# Shaping a minibinder against a Flavobacterium lipocalin-like protein

The target is a lipocalin-like domain-containing protein from Flavobacterium: MKNFIPRIISVFFLLSSVHFYCQEKTNDCKEIYGKWKTYYMQLPFGIDSKDKSETWVFNENGTLTVDEKMSRYTLDEDCSKFTIEGDLNFFSIKITGDTLFMSKRVLPHESYIFRLKRN

The starting binder has 68 residues: MSERVERLRRLADELREDPTPKNAKRANKAVYDYLRDNRLDLSPEAIQAIRAIAKLVREFKRRRRRRQ

The predicted pose of the binder on its target:
Amino acid sequence: MKNFIPRIISVFFLLSSVHFYCQEKTNDCKEIYGKWKTYYMQLPFGIDSKDKSETWVFNENGTLTVDEKMSRYTLDEDCSKFTIEGDLNFFSIKITGDTLFMSKRVLPHESYIFRLKRN
Amino acid sequence: MSERVERLRRLADELREDPTPKNAKRANKAVYDYLRDNRLDLSPEAIQAIRAIAKLVREFKRRRRRRQ
Repeated sequence: MKNFIPRIISVFFLLSSVHFYCQEKTNDCKEIYGKWKTYYMQLPFGIDSKDKSETWVFNENGTLTVDEKMSRYTLDEDCSKFTIEGDLNFFSIKITGDTLFMSKRVLPHESYIFRLKRN
Repeated sequence: MSERVERLRRLADELREDPTPKNAKRANKAVYDYLRDNRLDLSPEAIQAIRAIAKLVREFKRRRRRRQ
């Protein structure tokens, strides 16, 4: 019985250390939620998109709307990527202030590249 | 081969035979819509048709610039 209390205290200190490390690895994905409008689009194969604009809406409930088309999407754990359901390729994302950068590679030298402003 | 890819091929042929602003705009729009709608599957046939259109539109714009 006497050794029981020291072991409980040791486990508590270890749990506290793990807690600090876990908090450093936690990401909050809420920055992507909301409405974004493209101001730059580069399509694969050099297709002309200068006069095209798209509105992307990321919802907390796991739905994504691009103009009128609704899809489901999944964010990765650190919110650096998302995948649209049924798509084999992911979007890499970065948010800086009110600007969303995202890209998706579809072939070794062909990518979608978007820059969006919060709307 | 899907019906949408067949349409891309026909638009490429039409633009090749008759390089007008109307045909160039139609072909480019069809590829834009295809790439927007088909995020998952770019078949070899689709890639070939898209590359053909992209080349033809680029050539059309270059020739139009020289005439003006």

The target's site combines a loop carrying Leu43, Phe45, Ile47 and Asp48 with strands bearing Met41, Glu54 and Tyr112. The binder meets it with helices 2 and 3 and their connecting loop. All structures and outcomes here are computed predictions, not measurements.

## p.Leu35Val + p.Arg39Tyr + p.Leu40Pro

What happens when helix 2 and the following loop change together? The variant scores far below the starting design and yields no reliable complex. Leu35 originally nestles against target Leu43, Phe45 and Tyr112. Valine may fall short of them, or proline may constrain the loop; the effects cannot be separated.

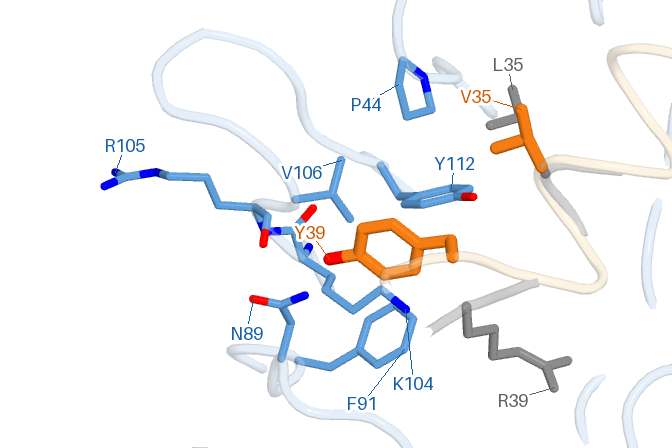
p.Leu35Val + p.Arg39Tyr, laid onto the earlier pose near target Pro44, Lys104 and Tyr112, with old side chains gray, new ones orange and target residues blue. Each close-up shows one of several predicted models, with close polar atoms joined by dashes; the text goes by what most predictions agree on, which may be fewer bonds.

## p.Arg51Phe

Does an aromatic ring suit this helix 3 position? The modelled interface deteriorates sharply, leaving the binder's placement uncertain. Arg51 lies against target Phe45, so its flexible chain may fit where a rigid ring does not.

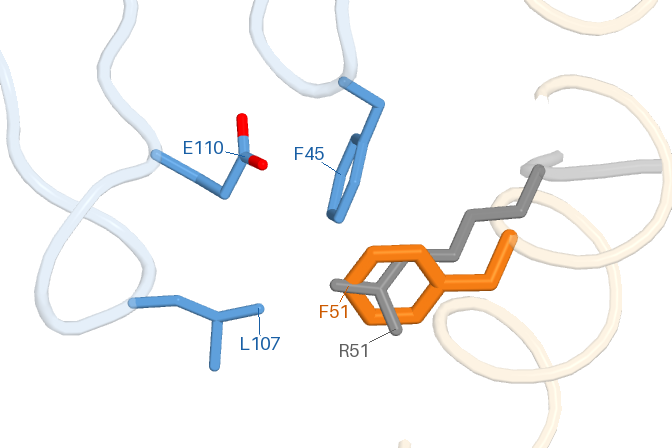
p.Arg51Phe near target Phe45, Leu107 and Glu110.

## p.Arg39Ile

What if this loop position loses its charge? The variant is a poorer predicted binder. Arg39 sits near the like-charged target Lys69, whereas isoleucine reaches target Met41, Tyr112 and Phe114. However, the binder shifts, losing its Asn28 hydrogen bond and Val31 packing, which may outweigh the gain.

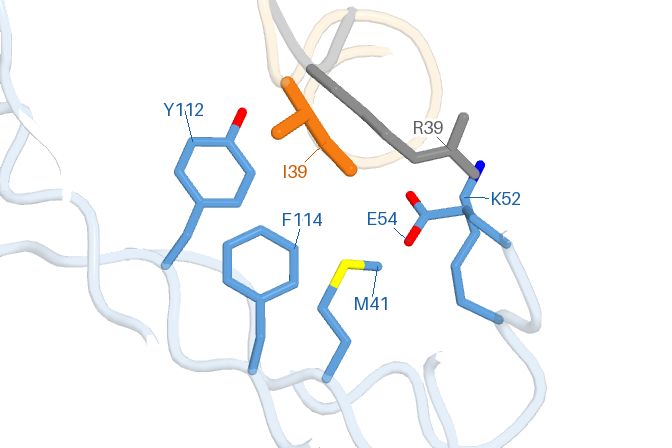
p.Arg39Ile, with the old binder laid onto the new pose, near target Met41, Tyr112 and Phe114.

## p.Tyr32Val

How does a smaller side chain fare in helix 2? It outperforms the start in silico, and the variant becomes the working design. Tyrosine touches target Met41, Leu43 and Lys52 and hydrogen-bonds to Glu54. Valine rests against target Leu43 and Ser49, while binder Arg36 gains a salt bridge to Glu54, perhaps because removing the ring makes room.

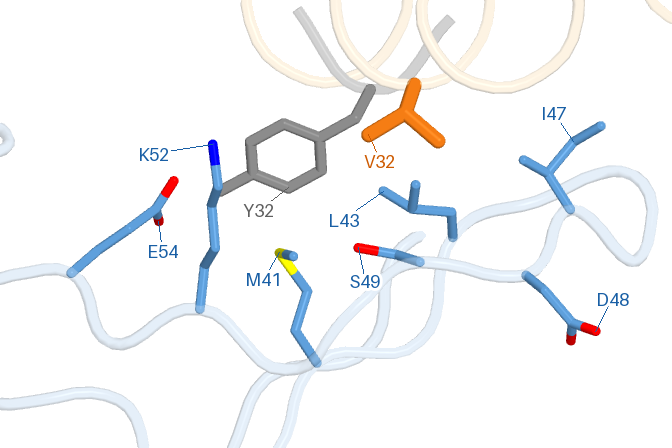
p.Tyr32Val among target Leu43, Ser49, Lys52 and Glu54.

## p.Leu35Arg + p.Arg39Asn + p.Leu42Met

Can arginine move from the loop into helix 2, alongside a new methionine? The variant scores far below the working design, with no dependable pose. Leu35 now contacts target Leu43, Pro44, Phe45, Ile47 and Tyr112. Burying a charge there is a plausible cost, though untested alone.

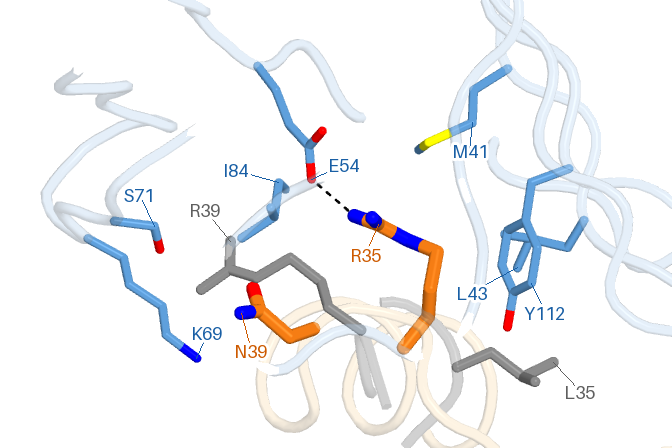
p.Leu35Arg + p.Arg39Asn near target Leu43, Ser71 and Tyr112.

## p.Arg36Tyr + p.Asp37Ala + p.Leu42Ile

What follows from removing two helix 2 charges and reshaping a loop leucine? Predicted affinity falls. Tyr36 reduces the salt bridge with target Glu54 to a hydrogen bond, Ala37 loses the bridge to target Lys69, and Ile42 keeps target Val106 but leaves Phe45. The pose also shifts, obscuring which loss matters.

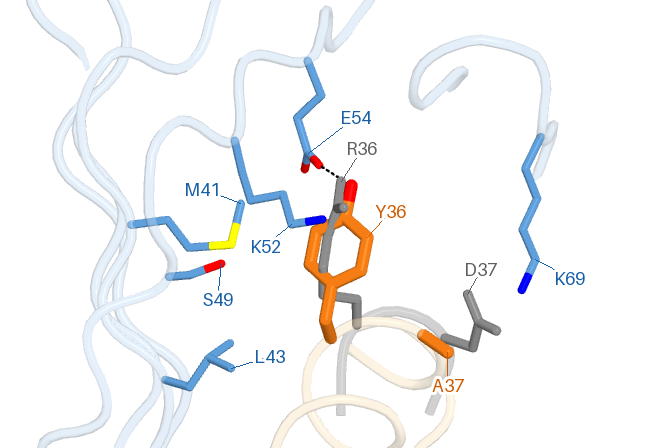
p.Arg36Tyr + p.Asp37Ala near target Met41, Glu54 and Lys69.

## p.Leu35Val + p.Arg39Lys + p.Ile50Met

Are three conservative substitutions tolerated? The variant underperforms badly in silico and finds no convincing placement. Leu35 and helix 3's Ile50 both normally touch target Phe45, so reshaping them may spoil a close fit. Preserving chemical class need not preserve packing.

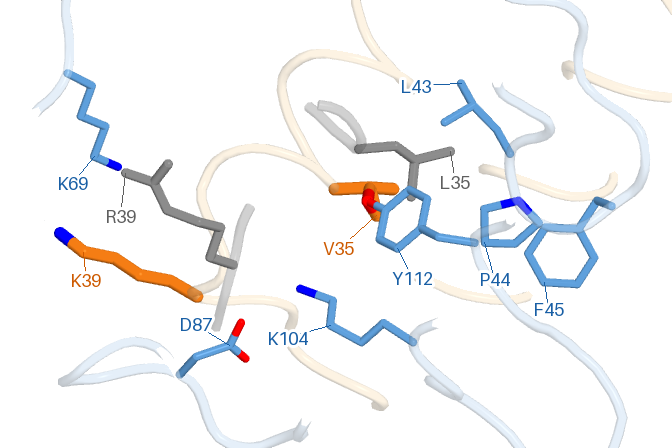
p.Leu35Val + p.Arg39Lys near target Leu43, Phe45 and Tyr112.

## p.Asn38Gln + p.Arg39Lys + p.Arg51Phe

How do two similar loop residues combine with a ring in helix 3? The modelled interface deteriorates. Lys39 forms a salt bridge with target Glu54, but Gln38 has no lasting contact, Phe51 only grazes target Phe45, and binder Asp37 loses its salt bridge. The weak ring contact fits the earlier result at position 51, although here a pose survives.

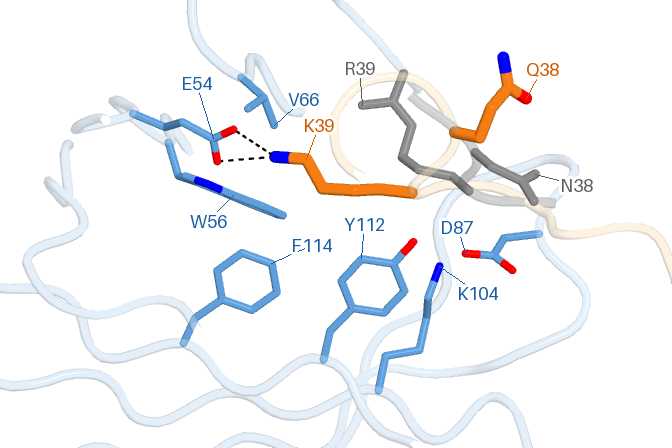
p.Asn38Gln + p.Arg39Lys near target Glu54, Lys104 and Tyr112.

## p.Asn28Lys + p.Asn38Ala + p.Ile50Leu

What if two asparagines go and an isoleucine becomes leucine? The variant is expected to reduce affinity greatly. Lys28, in helix 2, loses the hydrogen bond to target Asp48's backbone, Leu50 scarcely reaches target Phe45, and position 38 stays marginal. The binder shifts and its Val31 and Val32 lose packing, suggesting a looser hold on the target loop.

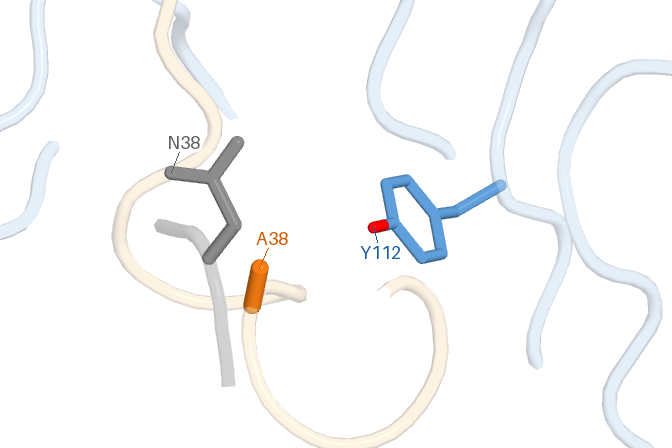
p.Asn38Ala beside target Tyr112.

## p.Ile47Arg

Can the binder's Ile47, in helix 3, become charged? The variant scores below the working design. Both side chains contact target Phe45 and Leu107, so the contacts alone do not explain this; arginine's charge probably suits those nonpolar neighbors less well.

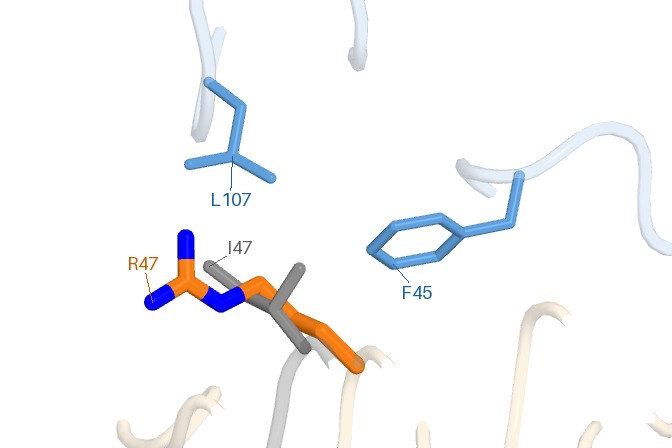
p.Ile47Arg beside target Phe45 and Leu107.

## p.Leu40Gly

Does this loop position need a side chain? The modelled interface is essentially unchanged, and the working design stands. Leucine lies against target Gly86, while glycine only brushes target Asp87 and Lys104. New polar contacts from binder Arg36, Asn38 and Arg39 may offset that lost packing and a lost Asp37 salt bridge.

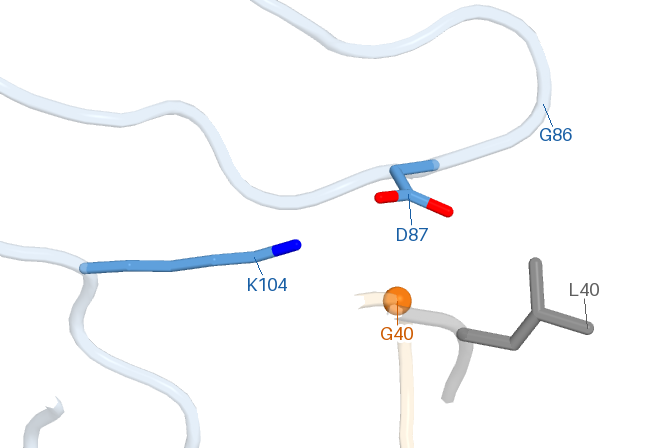
p.Leu40Gly near target Gly86, Asp87 and Lys104.

## p.Glu3Pro + p.Leu40Gly + p.Asp41Asn

What does that glycine do with two further substitutions? The modelled interface improves, and all three enter the working design. Asn41, in the binder's loop, keeps aspartate's contact with target Leu88 and adds hydrogen bonds to the backbones of Gly86 and Leu88. Position 3, in helix 1, has no stable target contact either way. Asparagine's amide, which can donate hydrogen bonds, is a plausible contributor, but no variant isolates it.

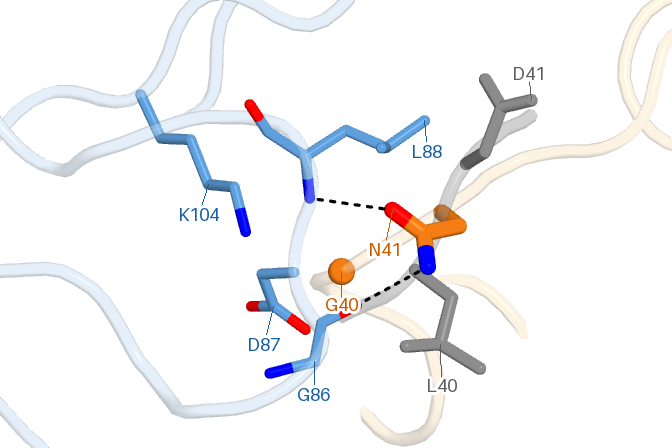
p.Leu40Gly + p.Asp41Asn near target Gly86, Asp87 and Leu88.

## p.Asn28Phe + p.Val32Lys + p.Asp37Gln

How does helix 2 respond to three larger side chains? The variant is a much poorer predicted binder. Phe28 and Lys32 both touch target Ile47, replacing the hydrogen bond to Asp48 and the packing against Leu43 and Ser49. Gln37 loses contact with target Lys69, and binder Leu35 leaves target Ile47, perhaps crowded out.

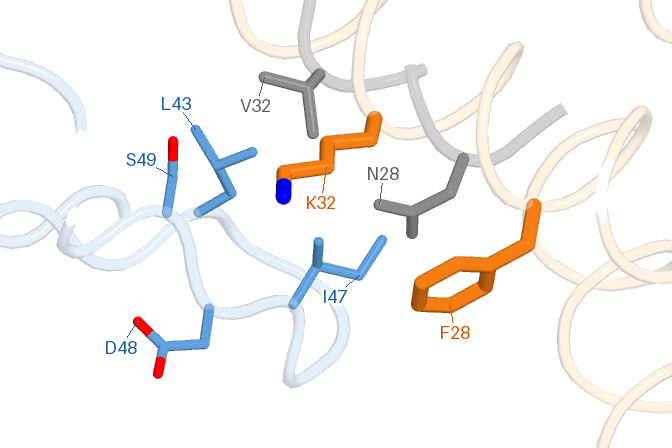
p.Asn28Phe + p.Val32Lys near target Leu43, Ile47, Asp48 and Ser49.

## p.Leu42His

Is a polar ring suitable in the binder's loop? It underperforms in silico. Histidine keeps target Phe45 and hydrogen-bonds to Tyr112, but gives up Val106, while binder Arg36 loses several contacts. The new bond apparently does not repay those losses.

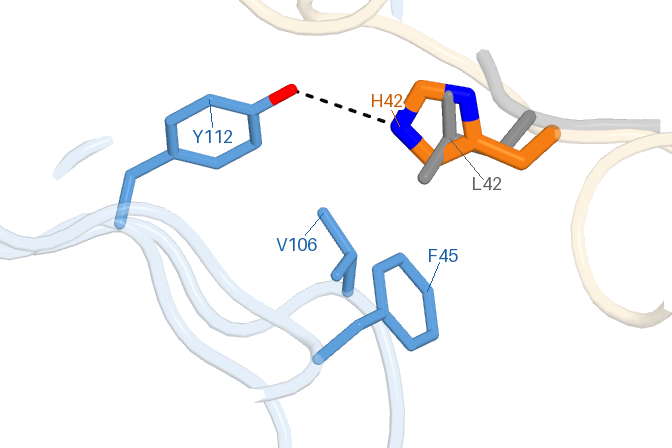
p.Leu42His among target Phe45, Val106 and Tyr112.

## p.Val31Lys

What does a long, charged side chain do at this helix 2 position? Predicted affinity drops steeply. Valine sits against target Ile47, whereas lysine merely skims target Phe45. Binder Asn28 and Val32 also lose their contacts, suggesting that Val31 helps seat this whole stretch.

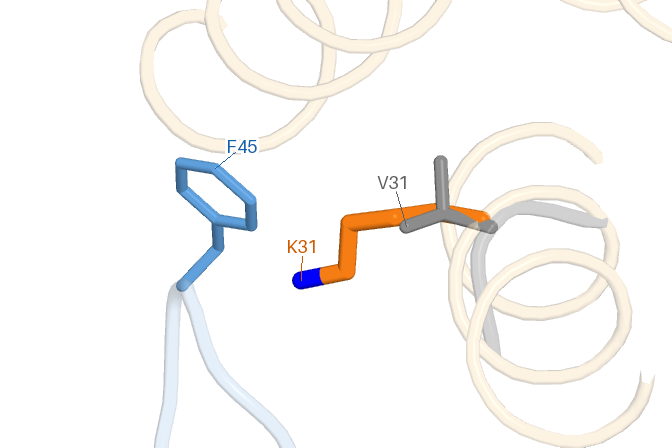
p.Val31Lys, with the old binder laid onto the new pose, near target Phe45.

## p.Arg36Leu

What if this helix 2 arginine becomes nonpolar? The variant scores above the working design and replaces it. Arginine makes salt bridges with target Asp51 and Glu54; leucine instead packs against target Met41, Leu43 and Lys52, and binder Asp33 gains a salt bridge to Lys52. Covering nonpolar surface seems worth more here than arginine's charged contacts.

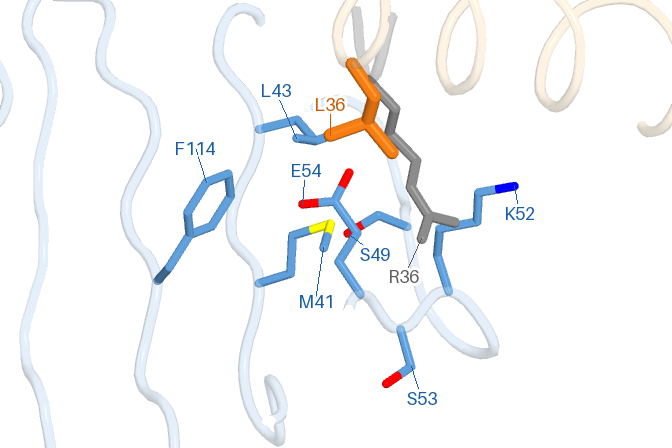
p.Arg36Leu among target Met41, Leu43, Lys52 and Glu54.

## The resulting design

The best design carries p.Glu3Pro + p.Tyr32Val + p.Arg36Leu + p.Leu40Gly + p.Asp41Asn and scores far above the start, with a confidently predicted interface: MSPRVERLRRLADELREDPTPKNAKRANKAVVDYLLDNRGNLSPEAIQAIRAIAKLVREFKRRRRRRQ

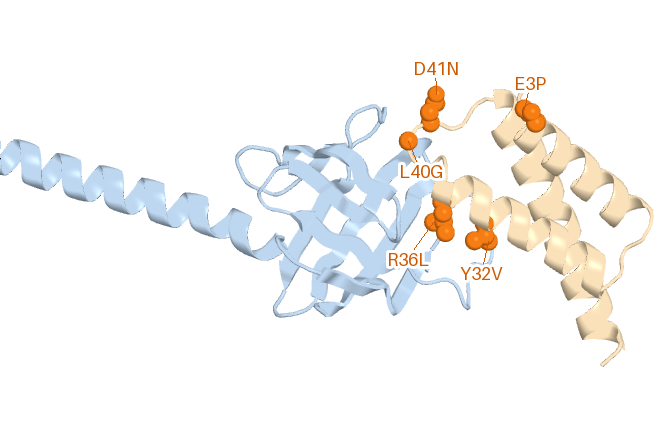
The whole final complex, with the target pale blue, the binder pale orange and side chains differing from the start as orange spheres.

## What the target asks of a binder

The predictions favor closely fitted aliphatic side chains around the target's loop. Binder Val31, Val32, Leu35 and Leu36 cover target Met41, Leu43 and Ile47, while binder Leu35, Leu42, Ile47 and Ile50 gather around target Phe45. The evidence for Leu35 and Ile50 comes only from combined substitutions.

Polar residues complete the modelled interface. Binder Asn28 and Lys61 engage target Asp48, and binder Asp33, Arg39 and Arg51 pair with target Lys52, Glu54 and Glu110, respectively. Binder Gly40 and Asn41 meet target Leu88.

The predictions argue against positive charge at binder positions 31 and 47, tyrosine at 32, isoleucine at 39, histidine at 42 and phenylalanine at 51. They favor keeping the nonpolar fit intact over adding a hydrogen bond or salt bridge at its expense.